# Tuning a nanobody against ribosomal protein S8

The target was 30S ribosomal protein S8 from Pucciniales, the rust fungi, though the sequence used may be just one domain of it. Its binding site spanned helices, strands and a loop.

Target sequence: MSRRIIRPSLPYDLCAHLQNSARSRFRTVPVPSSALNLSLLSILLDQGFISSLTRGTTKAPDPVGFLASPISQRRLWIEHKFRDEQPVLRAAKLVSKPSLRVYKDRELLTRFISQQLTLGEICVVRSIDGQFLWEAREALKHLDNQQSIEVICRVSS

Starting nanobody: EVQLVESGGGLVKPGGSLRLSCAASGFTFSTRAMAWFRQAPGKEREFVSAIDVVGSTEYADSVKGRFTISRDNAKNSLYLQMNSLRAEDTAVYYCARNSFGFGLSSLSSYHYWGQGTLVTVSS

Co-folded model of the target and the binder:
Amino acid sequence: MSRRIIRPSLPYDLCAHLQNSARSRFRTVPVPSSALNLSLLSILLDQGFISSLTRGTTKAPDPVGFLASPISQRRLWIEHKFRDEQPVLRAAKLVSKPSLRVYKDRELLTRFISQQLTLGEICVVRSIDGQFLWEAREALKHLDNQQSIEVICRVSS
Amino acid sequence: EVQLVESGGGLVKPGGSLRLSCAASGFTFSTRAMAWFRQAPGKEREFVSAIDVVGSTEYADSVKGRFTISRDNAKNSLYLQMNSLRAEDTAVYYCARNSFGFGLSSLSSYHYWGQGTLVTVSS
Repeated sequence: MSRRIIRPSLPYDLCAHLQNSARSRFRTVPVPSSALNLSLLSILLDQGFISSLTRGTTKAPDPVGFLASPISQRRLWIEHKFRDEQPVLRAAKLVSKPSLRVYKDRELLTRFISQQLTLGEICVVRSIDGQFLWEAREALKHLDNQQSIEVICRVSS
Repeated sequence: EVQLVESGGGLVKPGGSLRLSCAASGFTFSTRAMAWFRQAPGKEREFVSAIDVVGSTEYADSVKGRFTISRDNAKNSLYLQMNSLRAEDTAVYYCARNSFGFGLSSLSSYHYWGQGTLVTVSS
């Protein structure tokens, strides 16, 4: 594959797992420990969609056990947040998909936020160099008019 | 407004110790990875150490075993304990907040910075 473009991965397993576990009303759930998962979950923690984030094993939250575990068995454990007995995180849906990645410049991202996001919904975006994530409104503080950013997912309550 | 205010810099002899502090305000401290960078005269800003939201730490090879990063989320404070200081550790040290970067050591993942505190290691 001499023309293969290496693109950063998408968090479709994580988004599906978060949505399904919230719908099933699980309070504490594990996900594989990865840089992408840690960054995305950190945004969700910062934005108030989940109530905690800790390191653990396949069995439980356990920061000490995390360090002792093989990499493949390391997990990030989150707690879903509930308000009025409903999960705060109700939907986590990809915008970029493997078949079609979605990029927006500053103007398009501004319009997307104002016109397509519902009240309380956030959008997670990724820098073009693939090295970090932002919440979309935070990204607008740092993008110039000619820069684009990848639109990863929408998370809503 | 995000504010990061460093303190604890000063003049110290080689082999000595210093403890740097960074007081954070204007954001939820406990949900953000935080780092120390430094910049010596005539050099580019370089990574020193970072600590993420789950307590994982990273260190530049040049400081491993001598420096210890820590955070106190109840006090919104980041710390750097610097032991066995060397002349090459002389620099302005900066506190920085990570913008959810995949690598904690990448300068491009940091968009909020303190004003810096000077550390001078000299006989």

Residues are numbered sequentially along each chain, not by an antibody scheme. The structures were computed, so every effect on binding is a prediction rather than a measurement.

The nanobody's CDR3 loop lay against the target's helical residues Ala35 to Asp46 and the stretch from Gly130 to His142. CDR1 met target Leu45 and Asp46, while CDR2 reached a strand at Leu53 to Arg55. Each mutant was made from the incumbent, the best nanobody so far.

1. Arg32Tyr changed a CDR1 residue salt-bridged to target Asp46, and Phe102Leu replaced a CDR3 ring whose target partners included Ala35, Leu36, Ser39 and Gln131. The prediction for the pair: a better binder. Tyr32 lay against Asp46 and hydrogen-bonded to it. Leu102 touched only Ala35, Leu36 and Gln131, keeping the backbone bond to the last. Leucine may have suited that aliphatic patch, but either mutation could explain the gain. Both were carried forward.

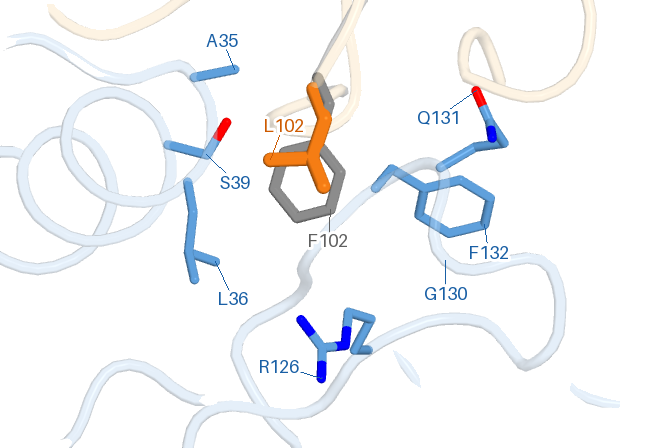
Phe102Leu near target Ala35, Leu36 and Gln131, with the old side chain gray, the new one orange and target residues blue. In every panel, a dashed line is a polar contact in that particular model; the text goes by what most predictions agree on, which may be fewer bonds.

2. Phe100Pro came with His111Tyr. Phe100 rested on target Ser42, Ile43, Asp46 and Leu133, its backbone hydrogen-bonded to Ser39 and Leu133, while His111 lay against target Phe132 and Trp134. Compared with the incumbent, this mutant was predicted to reduce affinity sharply. No reliable bound structure emerged. Proline lacks both an aromatic ring and a backbone NH, so it plausibly undermined packing and hydrogen bonding together.

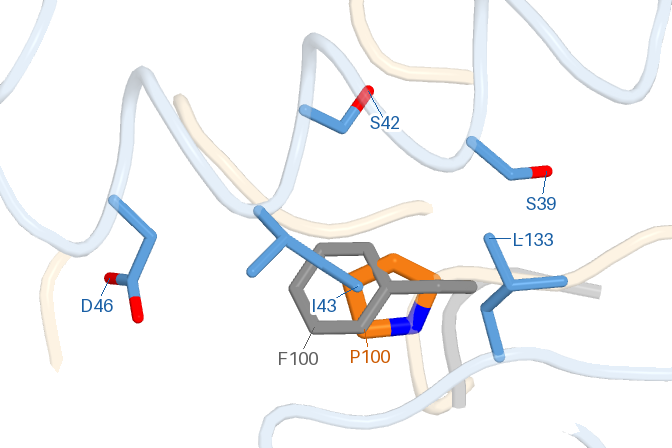
Phe100Pro near target Ser39, Ile43 and Leu133.

3. Gly101His altered a residue whose backbone bonded to target Ser39, and Ser108Asp one that grazed target Asp129, Gln131 and Phe132. In this mutant, modelled recognition of the target was far poorer. His101 leaned on Phe132, and binder positions 100 and 101 both lost their bonds to Ser39. A side chain at 101 may have distorted the loop, though the added charge could also have mattered.

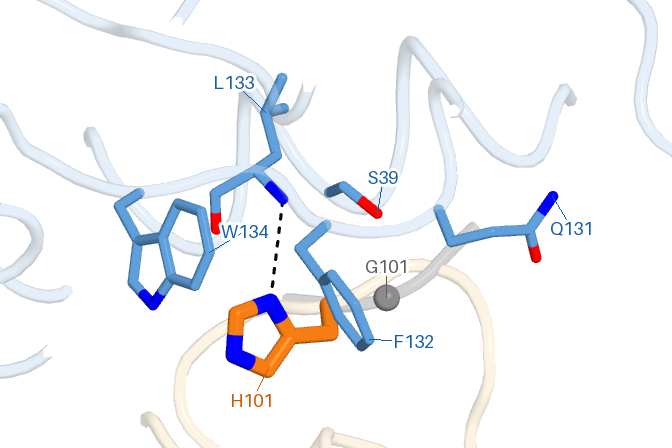
Gly101His near target Ser39, Phe132 and Trp134.

4. His111Tyr next appeared alone, at the contact with target Phe132 and Trp134. With it applied, binding was expected to weaken. Tyr111 kept both partners and added target His142, while binder Phe100 lost touch with target Asp46. The larger ring may have nudged CDR3 out of position.

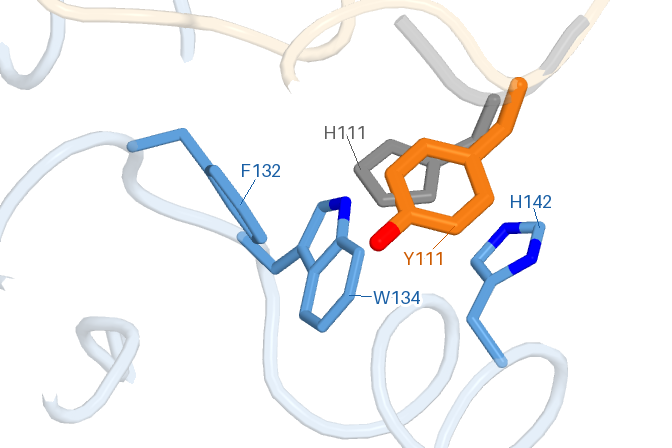
His111Tyr near target Phe132, Trp134 and His142.

5. Thr31Tyr replaced a CDR1 residue that sat against target Leu45 and Asp46 and hydrogen-bonded to the latter. The sequence containing it was predicted to bind more loosely. Tyr31 retained the packing without the bond, and binder Val54 lost target Leu38, Leu53 and Thr54. Tyrosine probably held its hydroxyl too far out, and its bulk may have displaced CDR2.

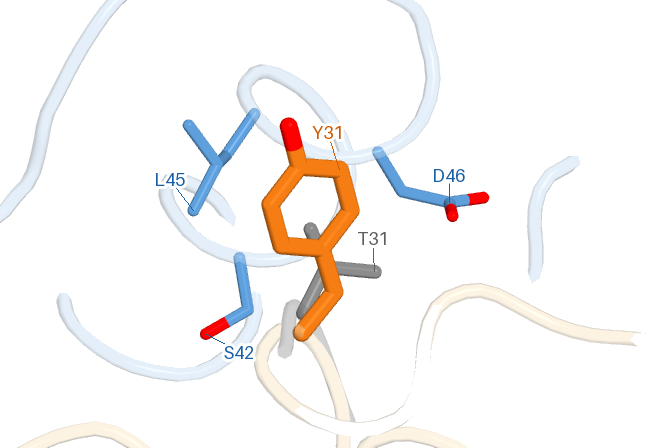
Thr31Tyr near target Ser42, Leu45 and Asp46.

6. Gly55Trp changed a CDR2 residue that brushed target Arg55, and His111Trp enlarged the ring facing target Phe132 and Trp134. The computed call: binding was far down. Trp55 still hardly reached Arg55, and Trp111 added target His142. Binder Gly101 lost its bond to target Ser39, suggesting that one or both bulky rings had shifted the fit.

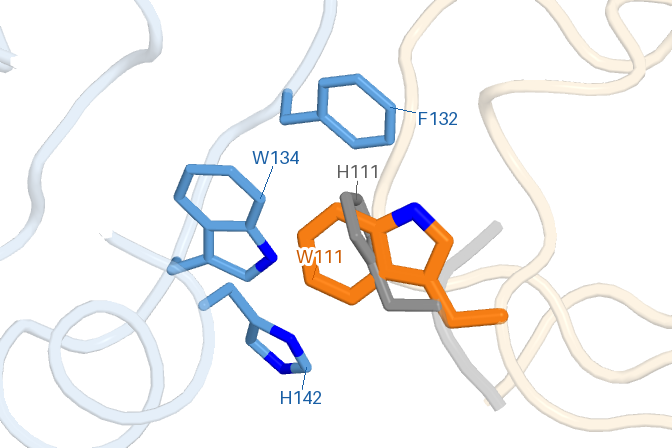
His111Trp near target Phe132, Trp134 and His142.

7. Phe100Ile removed the ring lying on target Ile43 and Leu133, while Ser108Glu put an acid at the fringe near target Asp129. Relative to the incumbent, the pair was predicted to cut affinity severely. The complex could not be modelled with confidence. Branched isoleucine may have fitted poorly in place of a flat ring, or Asp129 may have repelled the glutamate.

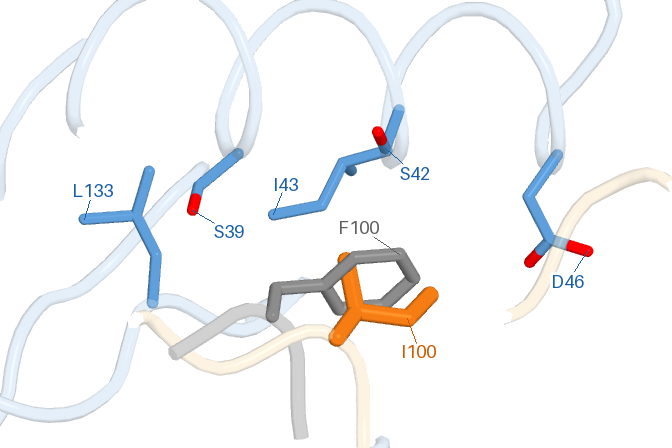
Phe100Ile near target Ser42, Ile43 and Leu133.

8. Gly103Gln and Ser109Thr changed CDR3 residues that, respectively, skimmed target Gln131 and rested on target Phe132. In this mutant, predicted recognition was better. Gln103 remained marginal, Thr109 touched both Gln131 and Phe132, and binder Asp52 reached target Leu38, although Phe100 lost target Asp46. Threonine's extra methyl may have improved packing, or replacing glycine may have steadied the loop. The double mutant became the incumbent.

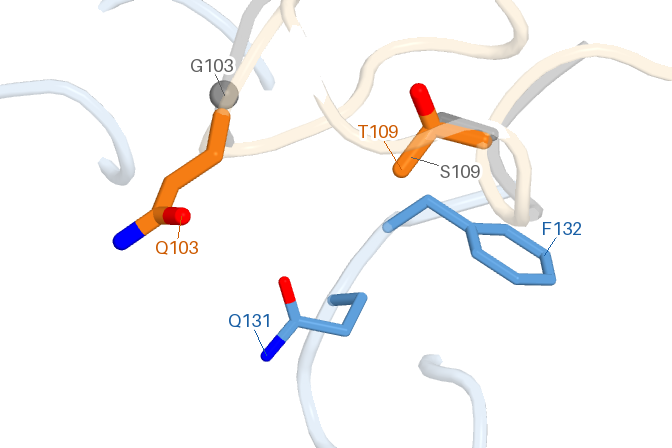
Ser109Thr and Gly103Gln near target Gln131 and Phe132.

9. Ser56Asp replaced a hydrogen-bond partner of target Arg55, and Gly101Gln the glycine bonded to target Ser39. The sequence containing both was computed to bind much more loosely, with no dependable placement on the target. Aspartate ought to suit a nearby arginine, so crowding at 101 seemed the likelier cause, though it was not isolated.

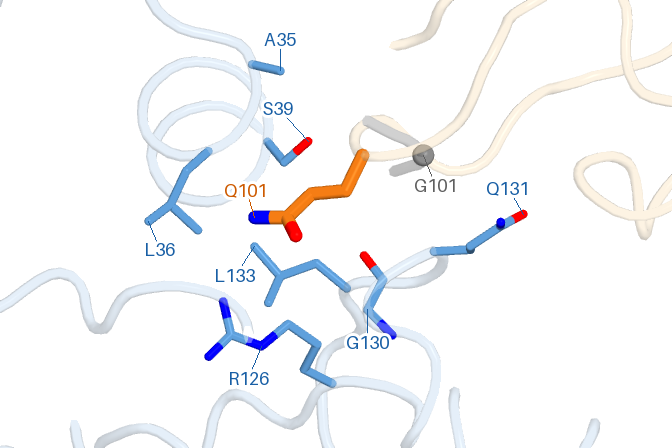
Gly101Gln near target Leu36, Ser39 and Leu133.

10. Leu102Tyr put a ring back against target Ala35, Leu36 and Gln131. When it was applied, the hold on the target was predicted to weaken. Tyr102 added target Ser39, Phe132 and Leu133, but binder Gly101 lost its Ser39 bond and Asp52 left target Leu38. The extra bulk apparently cost its neighbours their fit.

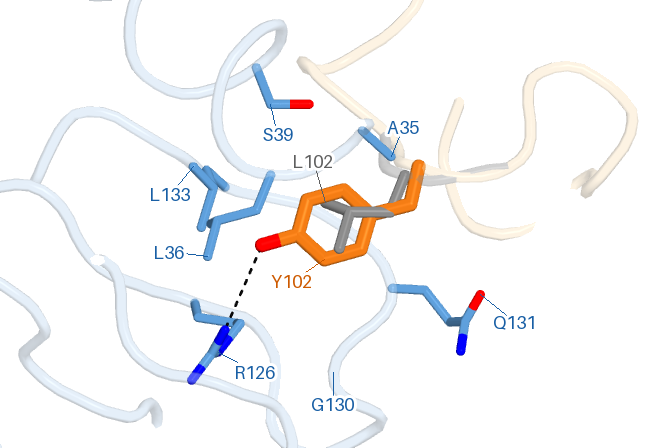
Leu102Tyr near target Ala35, Leu36, Ser39 and Gln131.

11. Phe100Tyr added a hydroxyl to the ring on target Ser42, Ile43 and Leu133. The modelled result: a better binder, and the new incumbent. Tyr100 kept those partners and both backbone bonds, and also pressed against target Ser39. Binder Val54 gained target Leu76 and His111 gained target His142, while Tyr32 let go of target Asp46. The hydroxyl showed no hydrogen bond to the target, so the benefit may have come from a subtle reseating.

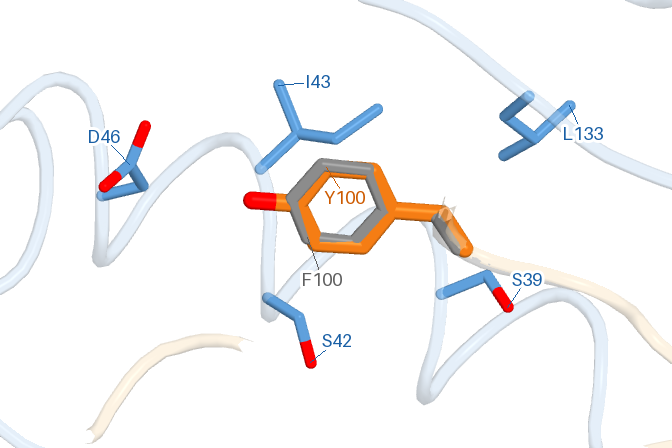
Phe100Tyr near target Ser39, Ser42, Ile43 and Leu133.

12. Asp52Thr and Val54Asn both fell in CDR2. Asp52 touched target Leu38, while Val54 nestled among target Leu38, Leu53, Thr54, Arg55 and Leu76. Against the incumbent, the pair was predicted to lower affinity greatly, and no trustworthy complex emerged. Polar asparagine was probably a poor match for that leucine-rich patch, though Thr52 may have contributed.

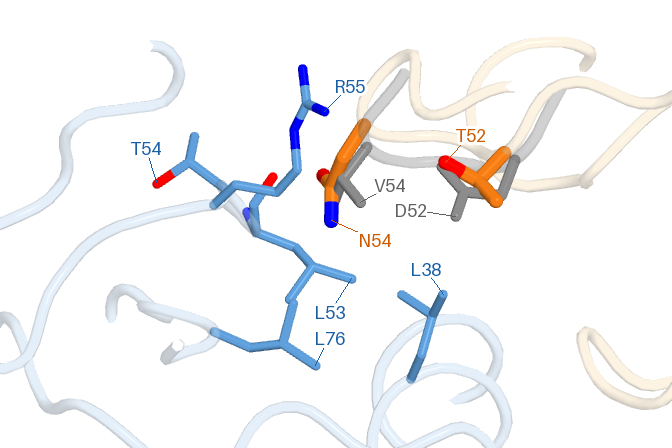
Val54Asn and Asp52Thr, laid onto the earlier design's pose, near target Leu38, Leu53, Arg55 and Leu76.

13. Val54Leu enlarged the residue in that same patch, and Tyr100Phe removed the hydroxyl from the ring beside target Ser39 and Ile43. In this mutant, computed recognition was essentially intact. Phe100 kept the tyrosine's contacts, while Leu54 lost target Leu38, Leu76 and the backbone bond to Arg55. Binder Asp52 formed a salt bridge with Arg55, and Tyr32 regained target Asp46. Gains and losses may have cancelled, and the incumbent stayed.

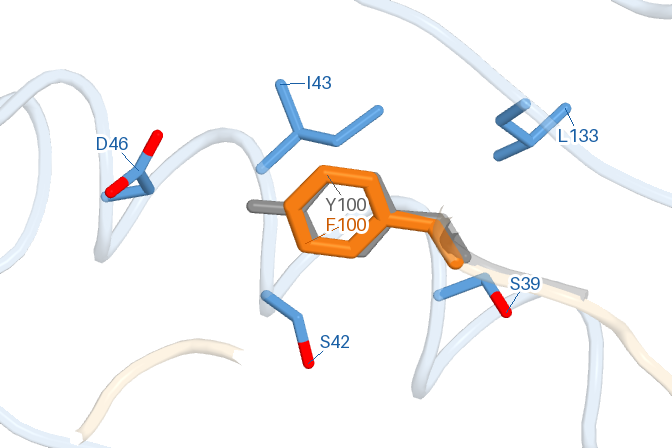
Tyr100Phe near target Ser39, Ile43 and Leu133.

14. Thr31Leu removed a hydrogen-bond partner of target Asp46, and Tyr100Thr the ring spanning target Ile43 and Leu133. With both applied, binding was expected to weaken drastically. The modelled complex was too uncertain to read, but leucine's side chain cannot hydrogen-bond, and threonine was probably too small to replace the ring.

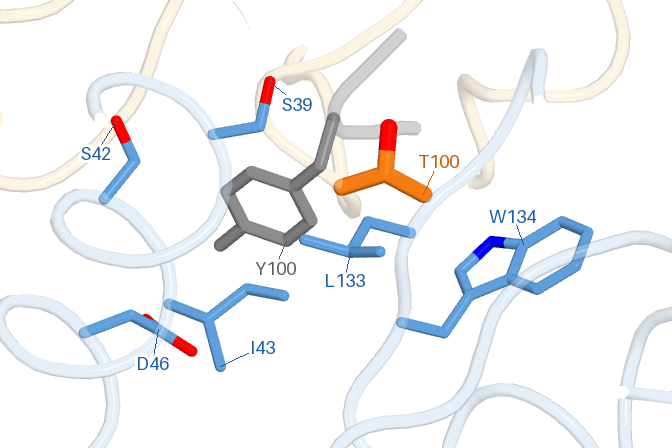
Tyr100Thr near target Ser39, Ile43 and Leu133.

15. Leu102Trp placed the largest side chain at the contact with target Ala35, Leu36 and Gln131. The sequence containing it was predicted to bind far more loosely. Trp102 reached target Ser39, Arg126, Phe132 and Leu133 and bonded to the backbone of Gly130. Yet binder Gly101 again lost its Ser39 bond, and CDR2 shed some packing. As with tyrosine, crowding likely outweighed the added contacts.

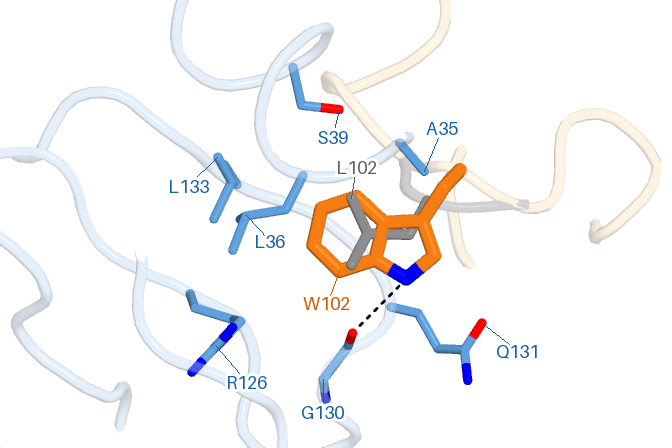
Leu102Trp near target Leu36, Ser39, Arg126 and Gly130.

The best design was mutant 11, carrying Arg32Tyr, Phe100Tyr, Phe102Leu, Gly103Gln and Ser109Thr. It was predicted to bind far better than the starting nanobody, with a confidently modelled interface.

Final sequence: EVQLVESGGGLVKPGGSLRLSCAASGFTFSTYAMAWFRQAPGKEREFVSAIDVVGSTEYADSVKGRFTISRDNAKNSLYLQMNSLRAEDTAVYYCARNSYGLQLSSLSTYHYWGQGTLVTVSS

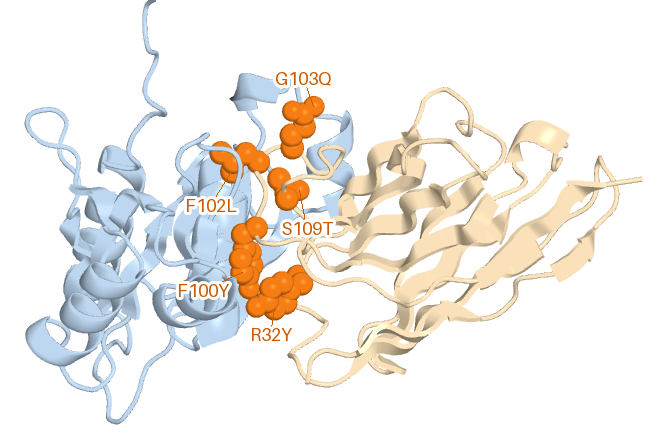
The final complex, with the target pale blue, the binder pale orange and side chains that differ from the start as orange spheres.

Overall, the predictions favored a CDR3 whose backbone bonded to target Ser39, Gln131 and Leu133. That meant an aromatic ring at binder position 100, preferably tyrosine, then glycine at 101, and leucine rather than tyrosine or tryptophan at 102. Around this core, they favored threonine at 31 for target Asp46, an aliphatic residue at 54 for the target's leucine patch, and histidine at 111 against target Phe132 and Trp134. Binder Arg97 and Tyr112 held target Glu138 but were never varied.

The clearest thing to avoid was extra bulk at 31, 102 or 111, which lowered predicted affinity even when it added contacts. Nonaromatic residues at 100, side chains at 101, asparagine at 54 and acids at 108 also looked risky, though each appeared only alongside another mutation.